The site on this bacterial addiction module antidote protein posed a problem of mixed chemistry. Its helices presented alanine, valine, isoleucine and tyrosine side chains among a largely acidic set of charged residues, so a binder had to cover nonpolar surface while accommodating the carboxylates beside it.

Target sequence: MKRKASILHEDAIVKELRDDPDYAAEYLKAAMEDSEEPKVLLIALRQLAKAQGVARVAKKARIERESLYRALSPNGNPRFSTIMAITKALGLTLTVEPAHSTR

Starting design, a helical minibinder of 91 residues: SLREEVVDLVKELVEKSMPPEKKVELLKRAREIISRMETEDLEKLKKDLEAALNSLDPEDPMDKAQRALEIRALIRRAGRIVKEREEAAAQ

The predicted pose of the binder on its target:
Amino acid sequence: MKRKASILHEDAIVKELRDDPDYAAEYLKAAMEDSEEPKVLLIALRQLAKAQGVARVAKKARIERESLYRALSPNGNPRFSTIMAITKALGLTLTVEPAHSTR
Amino acid sequence: SLREEVVDLVKELVEKSMPPEKKVELLKRAREIISRMETEDLEKLKKDLEAALNSLDPEDPMDKAQRALEIRALIRRAGRIVKEREEAAAQ
Repeated sequence: MKRKASILHEDAIVKELRDDPDYAAEYLKAAMEDSEEPKVLLIALRQLAKAQGVARVAKKARIERESLYRALSPNGNPRFSTIMAITKALGLTLTVEPAHSTR
Repeated sequence: SLREEVVDLVKELVEKSMPPEKKVELLKRAREIISRMETEDLEKLKKDLEAALNSLDPEDPMDKAQRALEIRALIRRAGRIVKEREEAAAQ
């Protein structure tokens, strides 16, 4: 039951991200700011990839669809180059700010 | 107060079982309320949400990560609005 409920919840999240691109960008930015919980970034990237179409994102990132799923799984440990490729495929640019900047 | 409304919505989202569409609706409502809040209250809200994030402890690691992401997104929205208002005031 809990696994089925989690799947339905993610589908609802994915629909919202698909329907509101400005929120989608904000959502990923929030996930990237969470330096203490790397699973948060993987979850956000998976949900955003689903919103845009996993096959399309995988093609843009120049990785196989199954590799994308595996990299962004709950226990995934993708290389940073993979994160950069997926993020770029989502139409986003990674930037950095000083850690003491306004939150 | 608007601040208390957001905190209550987050507590409900973390503590209660509900249909997925309802959870998305609560988060959307929280984002709307944040957009209407005064800057001083947004700063206080950020601290309340950080406390909720730090005390988040569901047994399922996936639930913990998903809830953390949702709370972090609200914190970021509050912070962005404050920053935008400060930049506008500095002009």

All structures and binding effects were computed from a model of the interface, and none was measured. Each mutant was made from the parent sequence, the best binder up to that point.

## Mutant 1

In p.Arg31Glu + p.Gly79Ala, the replaced arginine had formed a salt bridge with target Glu16 and had packed against and hydrogen-bonded to target Tyr23. The glycine had no consistent target contact. Our calculations indicated that the pair disfavored complex formation. Binder Glu31 lost the arginine's interactions and put a negative charge near target Glu16. Repulsion was a likely cause, although the effect of binder Ala79 was not isolated.

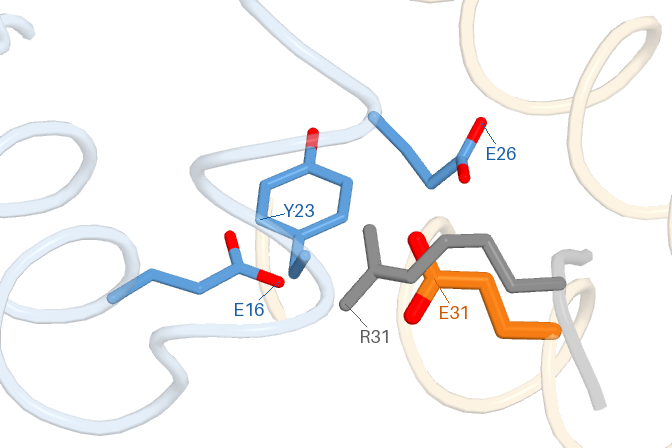
Binder p.Arg31Glu, with the old side chain gray, the new one orange, and target Glu16, Tyr23 and Glu26 blue. These views use one predicted model apiece and draw its polar contacts as dashes; some don't hold up in repeat predictions, and the text doesn't count them.

## Mutant 2

Before p.Ala65Leu + p.Glu70Asp, the alanine had rested on target Lys39 and Ile43, and the glutamate had hydrogen-bonded to target His9. The modeled complex suggested much tighter binding, and this mutant became the parent sequence. Binder Leu65 kept the alanine's partners and also reached target Glu37 and Val40, while binder Asp70 only grazed target His9 and Tyr27. Extra nonpolar burial by leucine probably outweighed the lost hydrogen bond, though neither mutation was tested alone.

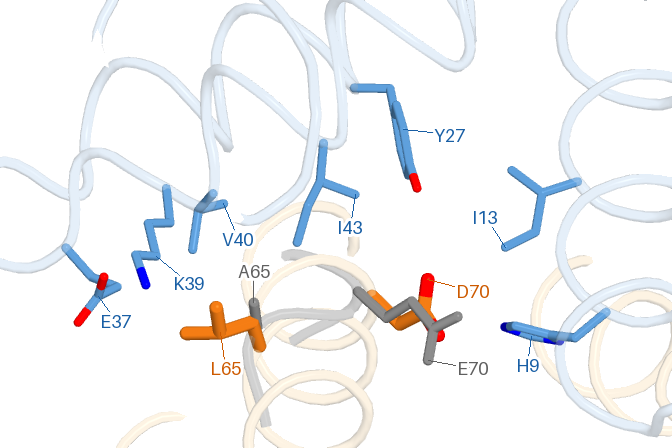
Binder p.Ala65Leu + p.Glu70Asp among target residues including His9, Tyr27, Glu37, Lys39, Val40 and Ile43.

## Mutant 3

The mutations p.Arg36Lys + p.Ile71Ala replaced residues that had no persistent contact with the target. In silico, affinity declined sharply relative to the parent sequence. Neither new residue engaged the target, but binder Val24 lost target Ile13, and binder Arg31 lost its hydrogen bond to target Tyr23. Shortening the isoleucine may have disturbed the binder's own packing, but direct contacts offered no explanation.

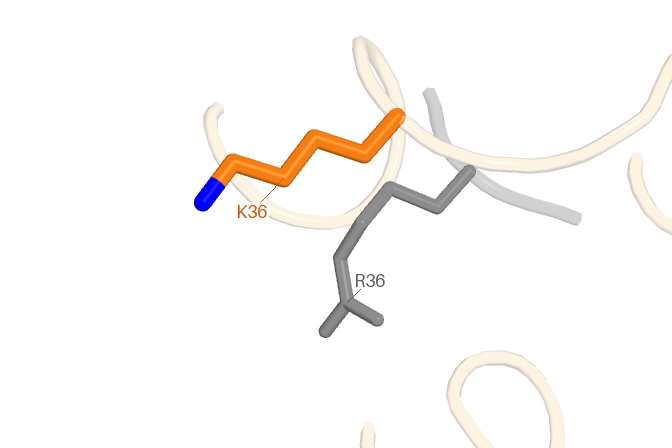
Binder p.Arg36Lys, with no target residue near enough to draw.

## Mutant 4

In p.Arg31Leu + p.Leu69Arg, the arginine had engaged target Glu16 and Tyr23, and the leucine had sat among target Tyr27, Ala30, Ala31, Val40 and Ala44. Predicted binding was far weaker. The binder could not be placed reliably, leaving its new contacts unknown. Putting a charge into a nonpolar pocket and removing a salt bridge were both plausible costs.

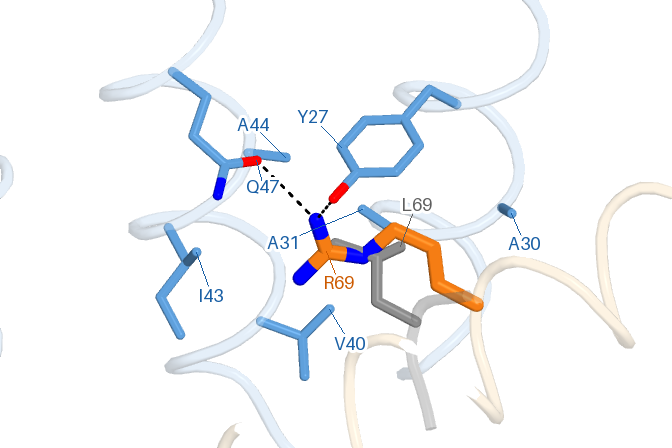
Binder p.Leu69Arg with target Tyr27, Ala30, Ala31, Val40, Ile43, Ala44 and Gln47.

## Mutant 5

The set p.Lys23Arg + p.Arg31Glu + p.Met62Glu changed a lysine on target His9, the arginine on target Glu16 and Tyr23, and a methionine on target Ile43 and Pro74. Our calculations indicated that it strongly disfavored complex formation. Binder Arg23 and Glu31 scarcely reached the target. Binder Glu62 formed a salt bridge with target Arg46 but also approached target Glu10. The new ion pair apparently could not repay that repulsion and the lost contacts.

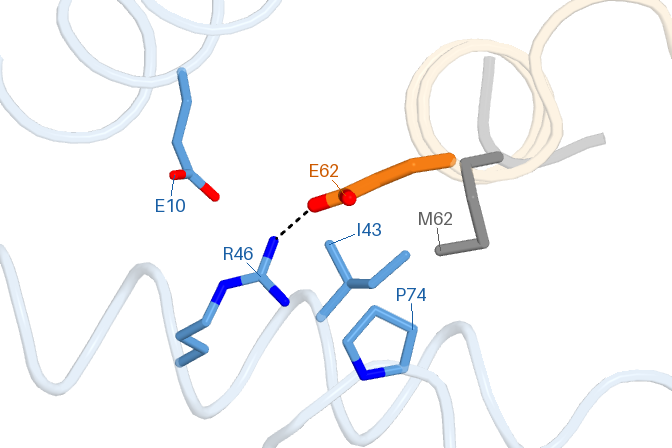
Binder p.Met62Glu with target Glu10, Ile43, Arg46 and Pro74.

## Mutant 6

With p.Pro20Glu + p.Arg31Glu, acids replaced a proline lying against target Leu8 and His9 and the arginine partnering target Glu16 and Tyr23. Modeling suggested much looser binding than for the parent sequence. No dependable arrangement of the complex emerged. The result fitted a need for arginine at binder position 31, without separating the two mutations.

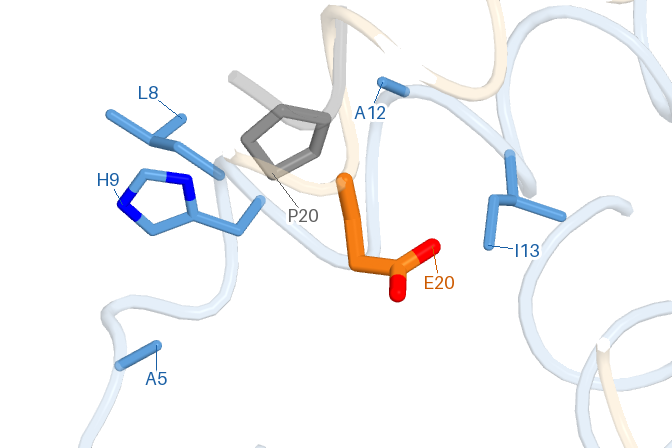
Binder p.Pro20Glu with target Ala5, Leu8, His9, Ala12 and Ile13.

## Mutant 7

In p.Pro20Glu + p.Val24Glu + p.Asp70Leu, the proline had touched target Leu8 and His9, the valine had covered target Ala12, Ile13 and Glu16, and the aspartate had brushed target His9 and Tyr27. In silico, affinity fell far below that of the parent sequence. The binder shifted, with its Glu20 touching target His9, its Glu24 keeping only target Ala12, and its Leu70 finding no regular partner. Binder Arg31 lost target Tyr23, and binder Met62 lost target Pro74. A carboxylate on the valine's partly nonpolar, partly acidic patch may have driven the movement.

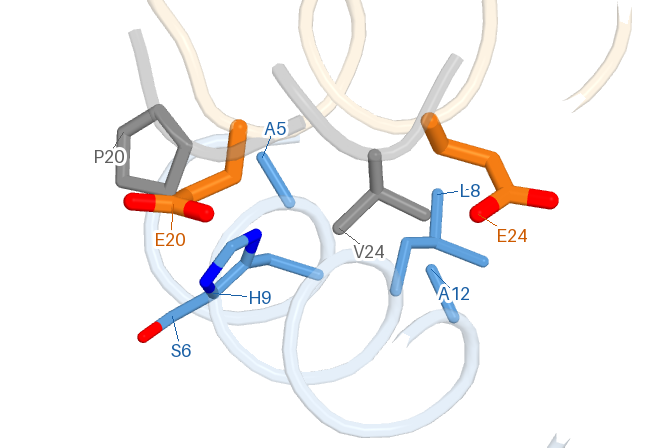
Binder p.Pro20Glu + p.Val24Glu near target Leu8, His9 and Ala12, with the old binder laid onto the new pose.

## Mutant 8

The set p.Pro20Glu + p.Lys23Arg + p.Val24Pro altered helix 2 residues that together had covered target Leu8, His9, Ala12, Ile13 and Glu16. Predicted binding was about the same, and the parent sequence was kept. All three new residues lay against target His9, binder Glu20 also making a backbone hydrogen bond with it, and binder Pro24 retained target Ala12. Elsewhere, binder Arg77 gained a salt bridge to target Asp20. Proline, compact and nonpolar like valine, seemed tolerable in this combination.

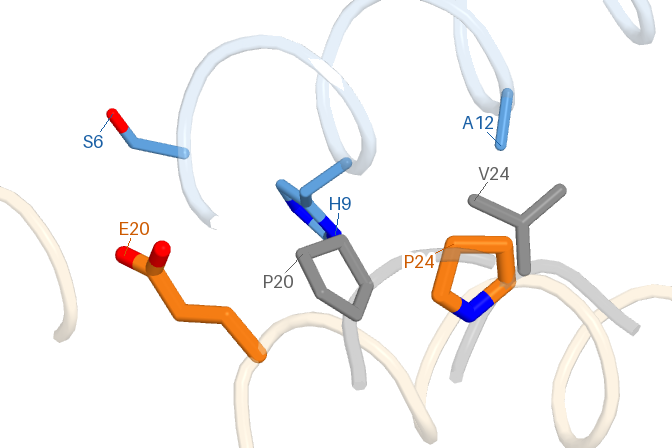
Binder p.Pro20Glu + p.Val24Pro near target Ser6, His9 and Ala12, with the old binder laid onto the new pose.

## Mutant 9

In p.Lys23Arg + p.Leu69Phe + p.Arg77Ala, the lysine had touched target His9, the leucine had filled the pocket around target Tyr27 and Val40, and the arginine had formed a salt bridge with target Glu26. Our calculations indicated that complex formation was strongly disfavored. The binder's placement was too uncertain for contacts to be assigned. A rigid aromatic ring may have fitted the pocket poorly, and alanine could not replace the ion pair.

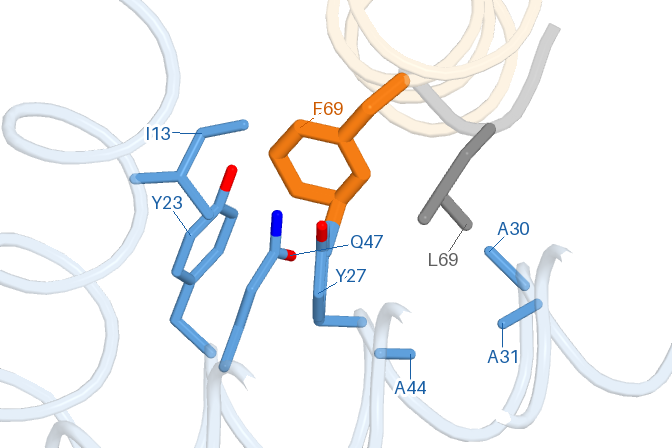
Binder p.Leu69Phe with target Ile13, Tyr23, Tyr27, Ala30, Ala31, Ala44 and Gln47.

## Mutant 10

The pair p.Val24Met + p.Asp70Glu lengthened the valine on target Ala12, Ile13 and Glu16 and the aspartate that skimmed target His9 and Tyr27. The modeled complex suggested looser binding than for the parent sequence. Binder Glu70 recovered the original hydrogen bond to target His9, but binder Met24 missed target Ile13, and binder Arg31 lost its hydrogen bond to target Tyr23. Methionine was perhaps too long to seat helix 2 well.

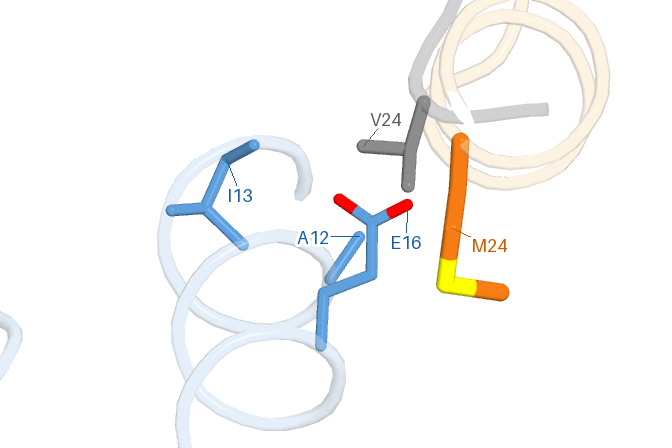
Binder p.Val24Met with target Ala12, Ile13 and Glu16.

## Mutant 11

In p.Glu21Asp + p.Arg72Thr + p.Arg80Leu, the glutamate had lightly touched target Ala12, and the arginines had formed salt bridges with target Asp34 and Glu26, respectively. In silico, affinity declined relative to the parent sequence. Binder Asp21 stayed marginal, binder Thr72 met target Ala30, and binder Leu80 leaned on target Glu26. Neutral packing was probably a poor substitute for charge pairing along this acidic stretch.

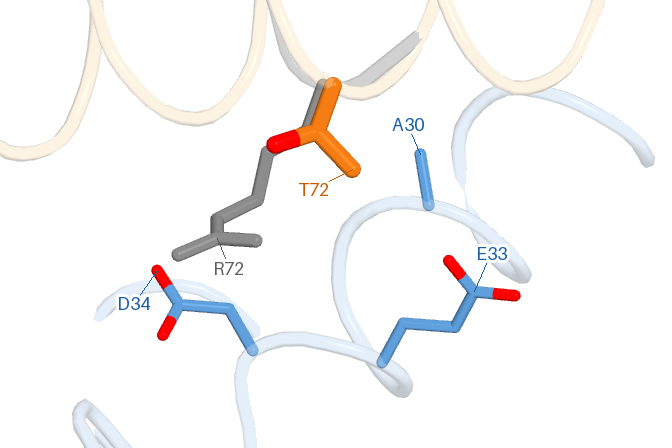
Binder p.Arg72Thr with target Ala30, Glu33 and Asp34.

## Mutant 12

Before p.Gln66His + p.Leu69Met + p.Arg76Tyr, the glutamine had hydrogen-bonded to target Tyr27 and Gln47 and touched target His9 and Ile13. The leucine had occupied the nonpolar pocket, and the arginine had lain along target Glu26, Lys29 and Ala30, pairing with target Glu33. Computed binding was much weaker. Binder His66 kept only target His9, binder Met69 lost target Ala30 and Ala44, and binder Tyr76 exchanged the salt bridge for a hydrogen bond. Any of these losses could have contributed.

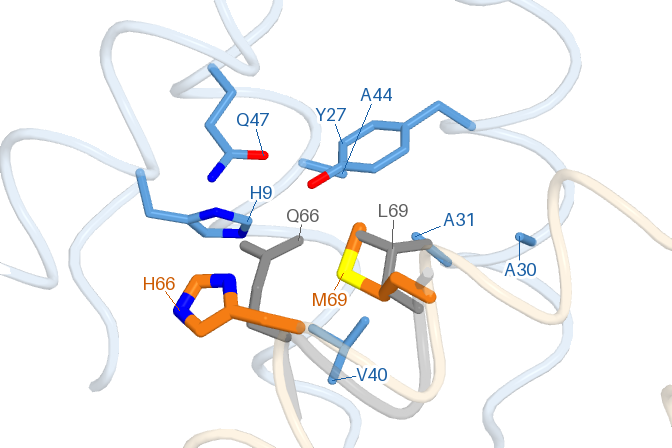
Binder p.Gln66His + p.Leu69Met with target His9, Tyr27, Ala30, Ala31, Val40, Ala44 and Gln47.

## Mutant 13

Of the residues replaced in p.Val14Ile + p.Pro20Glu + p.Arg36Lys, only the proline had consistently met the target, at Leu8 and His9. Our calculations indicated that the set favored complex formation, and it became the parent sequence. Binder Glu20 lay against target His9 and Ile13, and binder Glu21 settled onto target Ala12, while binder Lys23 and Gln66 left target His9. Binder Ile14 and Lys36 stayed off the interface. Helix 2 may have seated better, but binder Glu20 had also appeared in neutral and poorer mutants and could not take sole credit.

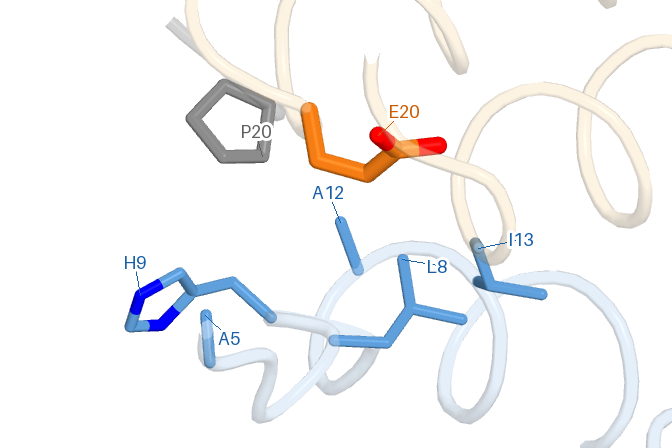
Binder p.Pro20Glu beside target Ala5, Leu8, His9, Ala12 and Ile13.

## Mutant 14

In p.Lys23Arg + p.Lys28Glu, the first lysine no longer had a regular target partner, and the second had just reached target Glu16. The modeled complex suggested much looser binding than for the new parent sequence. Binder Arg23 made no lasting contact, binder Glu28 sat near target Glu16, and binder Glu20 lost target Ile13. Added negative charge beside an acidic target residue was a plausible cause.

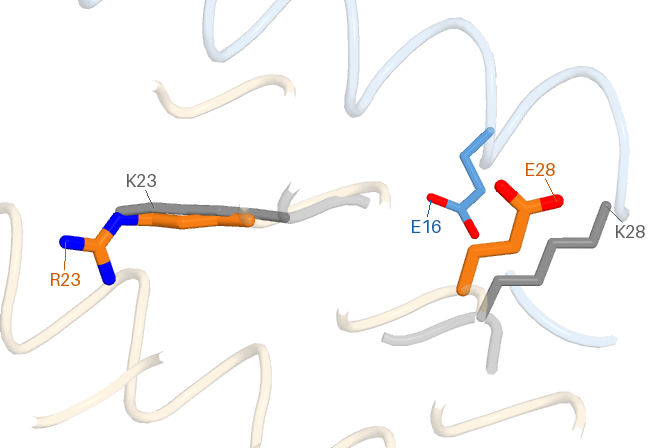
Binder p.Lys23Arg + p.Lys28Glu with target Glu16.

## Mutant 15

The pair p.Leu9Val + p.Lys28Glu changed a helix 1 leucine outside the interface and the lysine bordering target Glu16. In silico, affinity dropped steeply from that of the parent sequence. Neither new residue held a target contact, yet binder Glu20 again lost target Ile13, and binder Arg77 no longer packed against target Glu26. These changes hardly explained so large a drop, to which longer-range repulsion or poorer internal packing may have contributed.

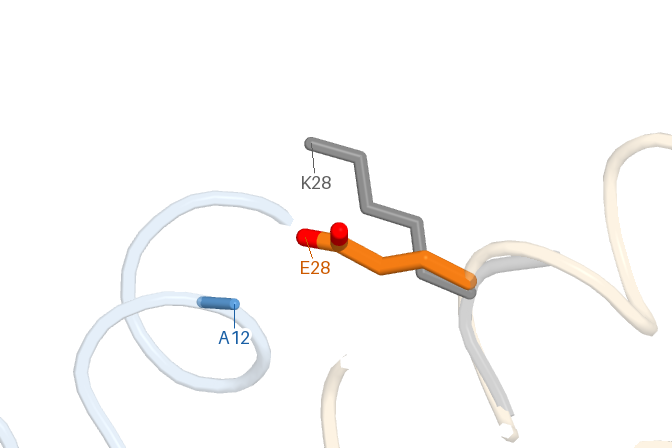
Binder p.Lys28Glu near target Ala12, with the old binder laid onto the new pose.

## Mutant 16

In p.Asp8Glu + p.Val24Glu, the aspartate had lacked a stable target contact, while the valine had rested on target Ala12, Ile13 and Glu16. Predicted binding was far weaker. The model gave no trustworthy placement of the binder. As in mutant 7, a carboxylate facing nonpolar residues and target Glu16 was a likely liability.

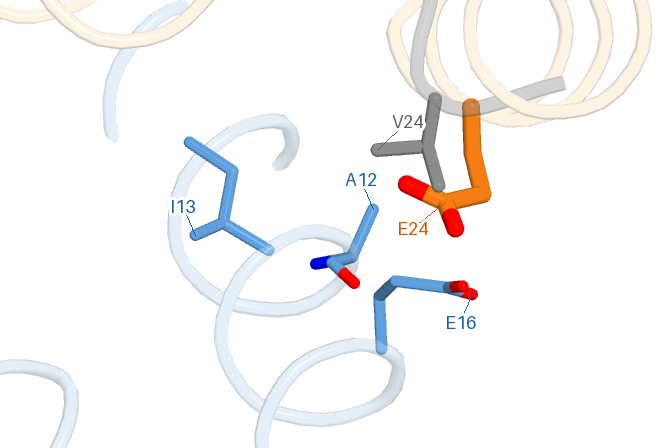
Binder p.Val24Glu with target Ala12, Ile13 and Glu16.

## The resulting design

Mutant 13 was the best overall, carrying p.Val14Ile + p.Pro20Glu + p.Arg36Lys + p.Ala65Leu + p.Glu70Asp relative to the start. Its interface was modeled with confidence, and its predicted binding was far better than the starting design's.

Final sequence: SLREEVVDLVKELIEKSMPEEKKVELLKRAREIISKMETEDLEKLKKDLEAALNSLDPEDPMDKLQRALDIRALIRRAGRIVKEREEAAAQ

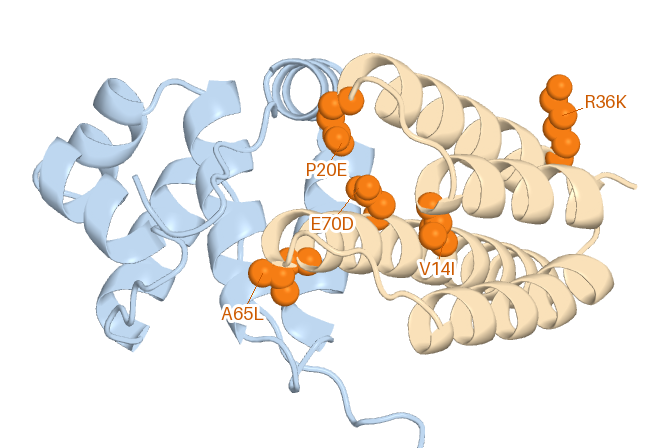
The final complex, with the target pale blue, the binder pale orange and side chains that differ from the start as orange spheres.

The predictions favored a nonpolar center on binder helix 4, with Met62 on target Ile43 and Pro74, Leu65 across target Val40 and Ile43, and Leu69 in the pocket around target Tyr27. Beside these, binder Gln66 hydrogen-bonded to target Tyr27 and Gln47. They also favored arginines facing the acids, with binder Arg31, Arg72 and Arg76 paired to target Glu16, Asp34 and Glu33, respectively, and binder Arg77 and Arg80 sharing target Glu26. On binder helix 2, position 24 suited a compact nonpolar residue, while position 20 accepted glutamate in some combinations.

The predictions argued against acids at binder positions 24, 28, 31 and 62, against replacing binder Leu69 or the salt-bridging arginines, and against trimming binder Leu9 or Ile71, although both lay outside the interface. Every mutant combined mutations, so each preference remained an inference.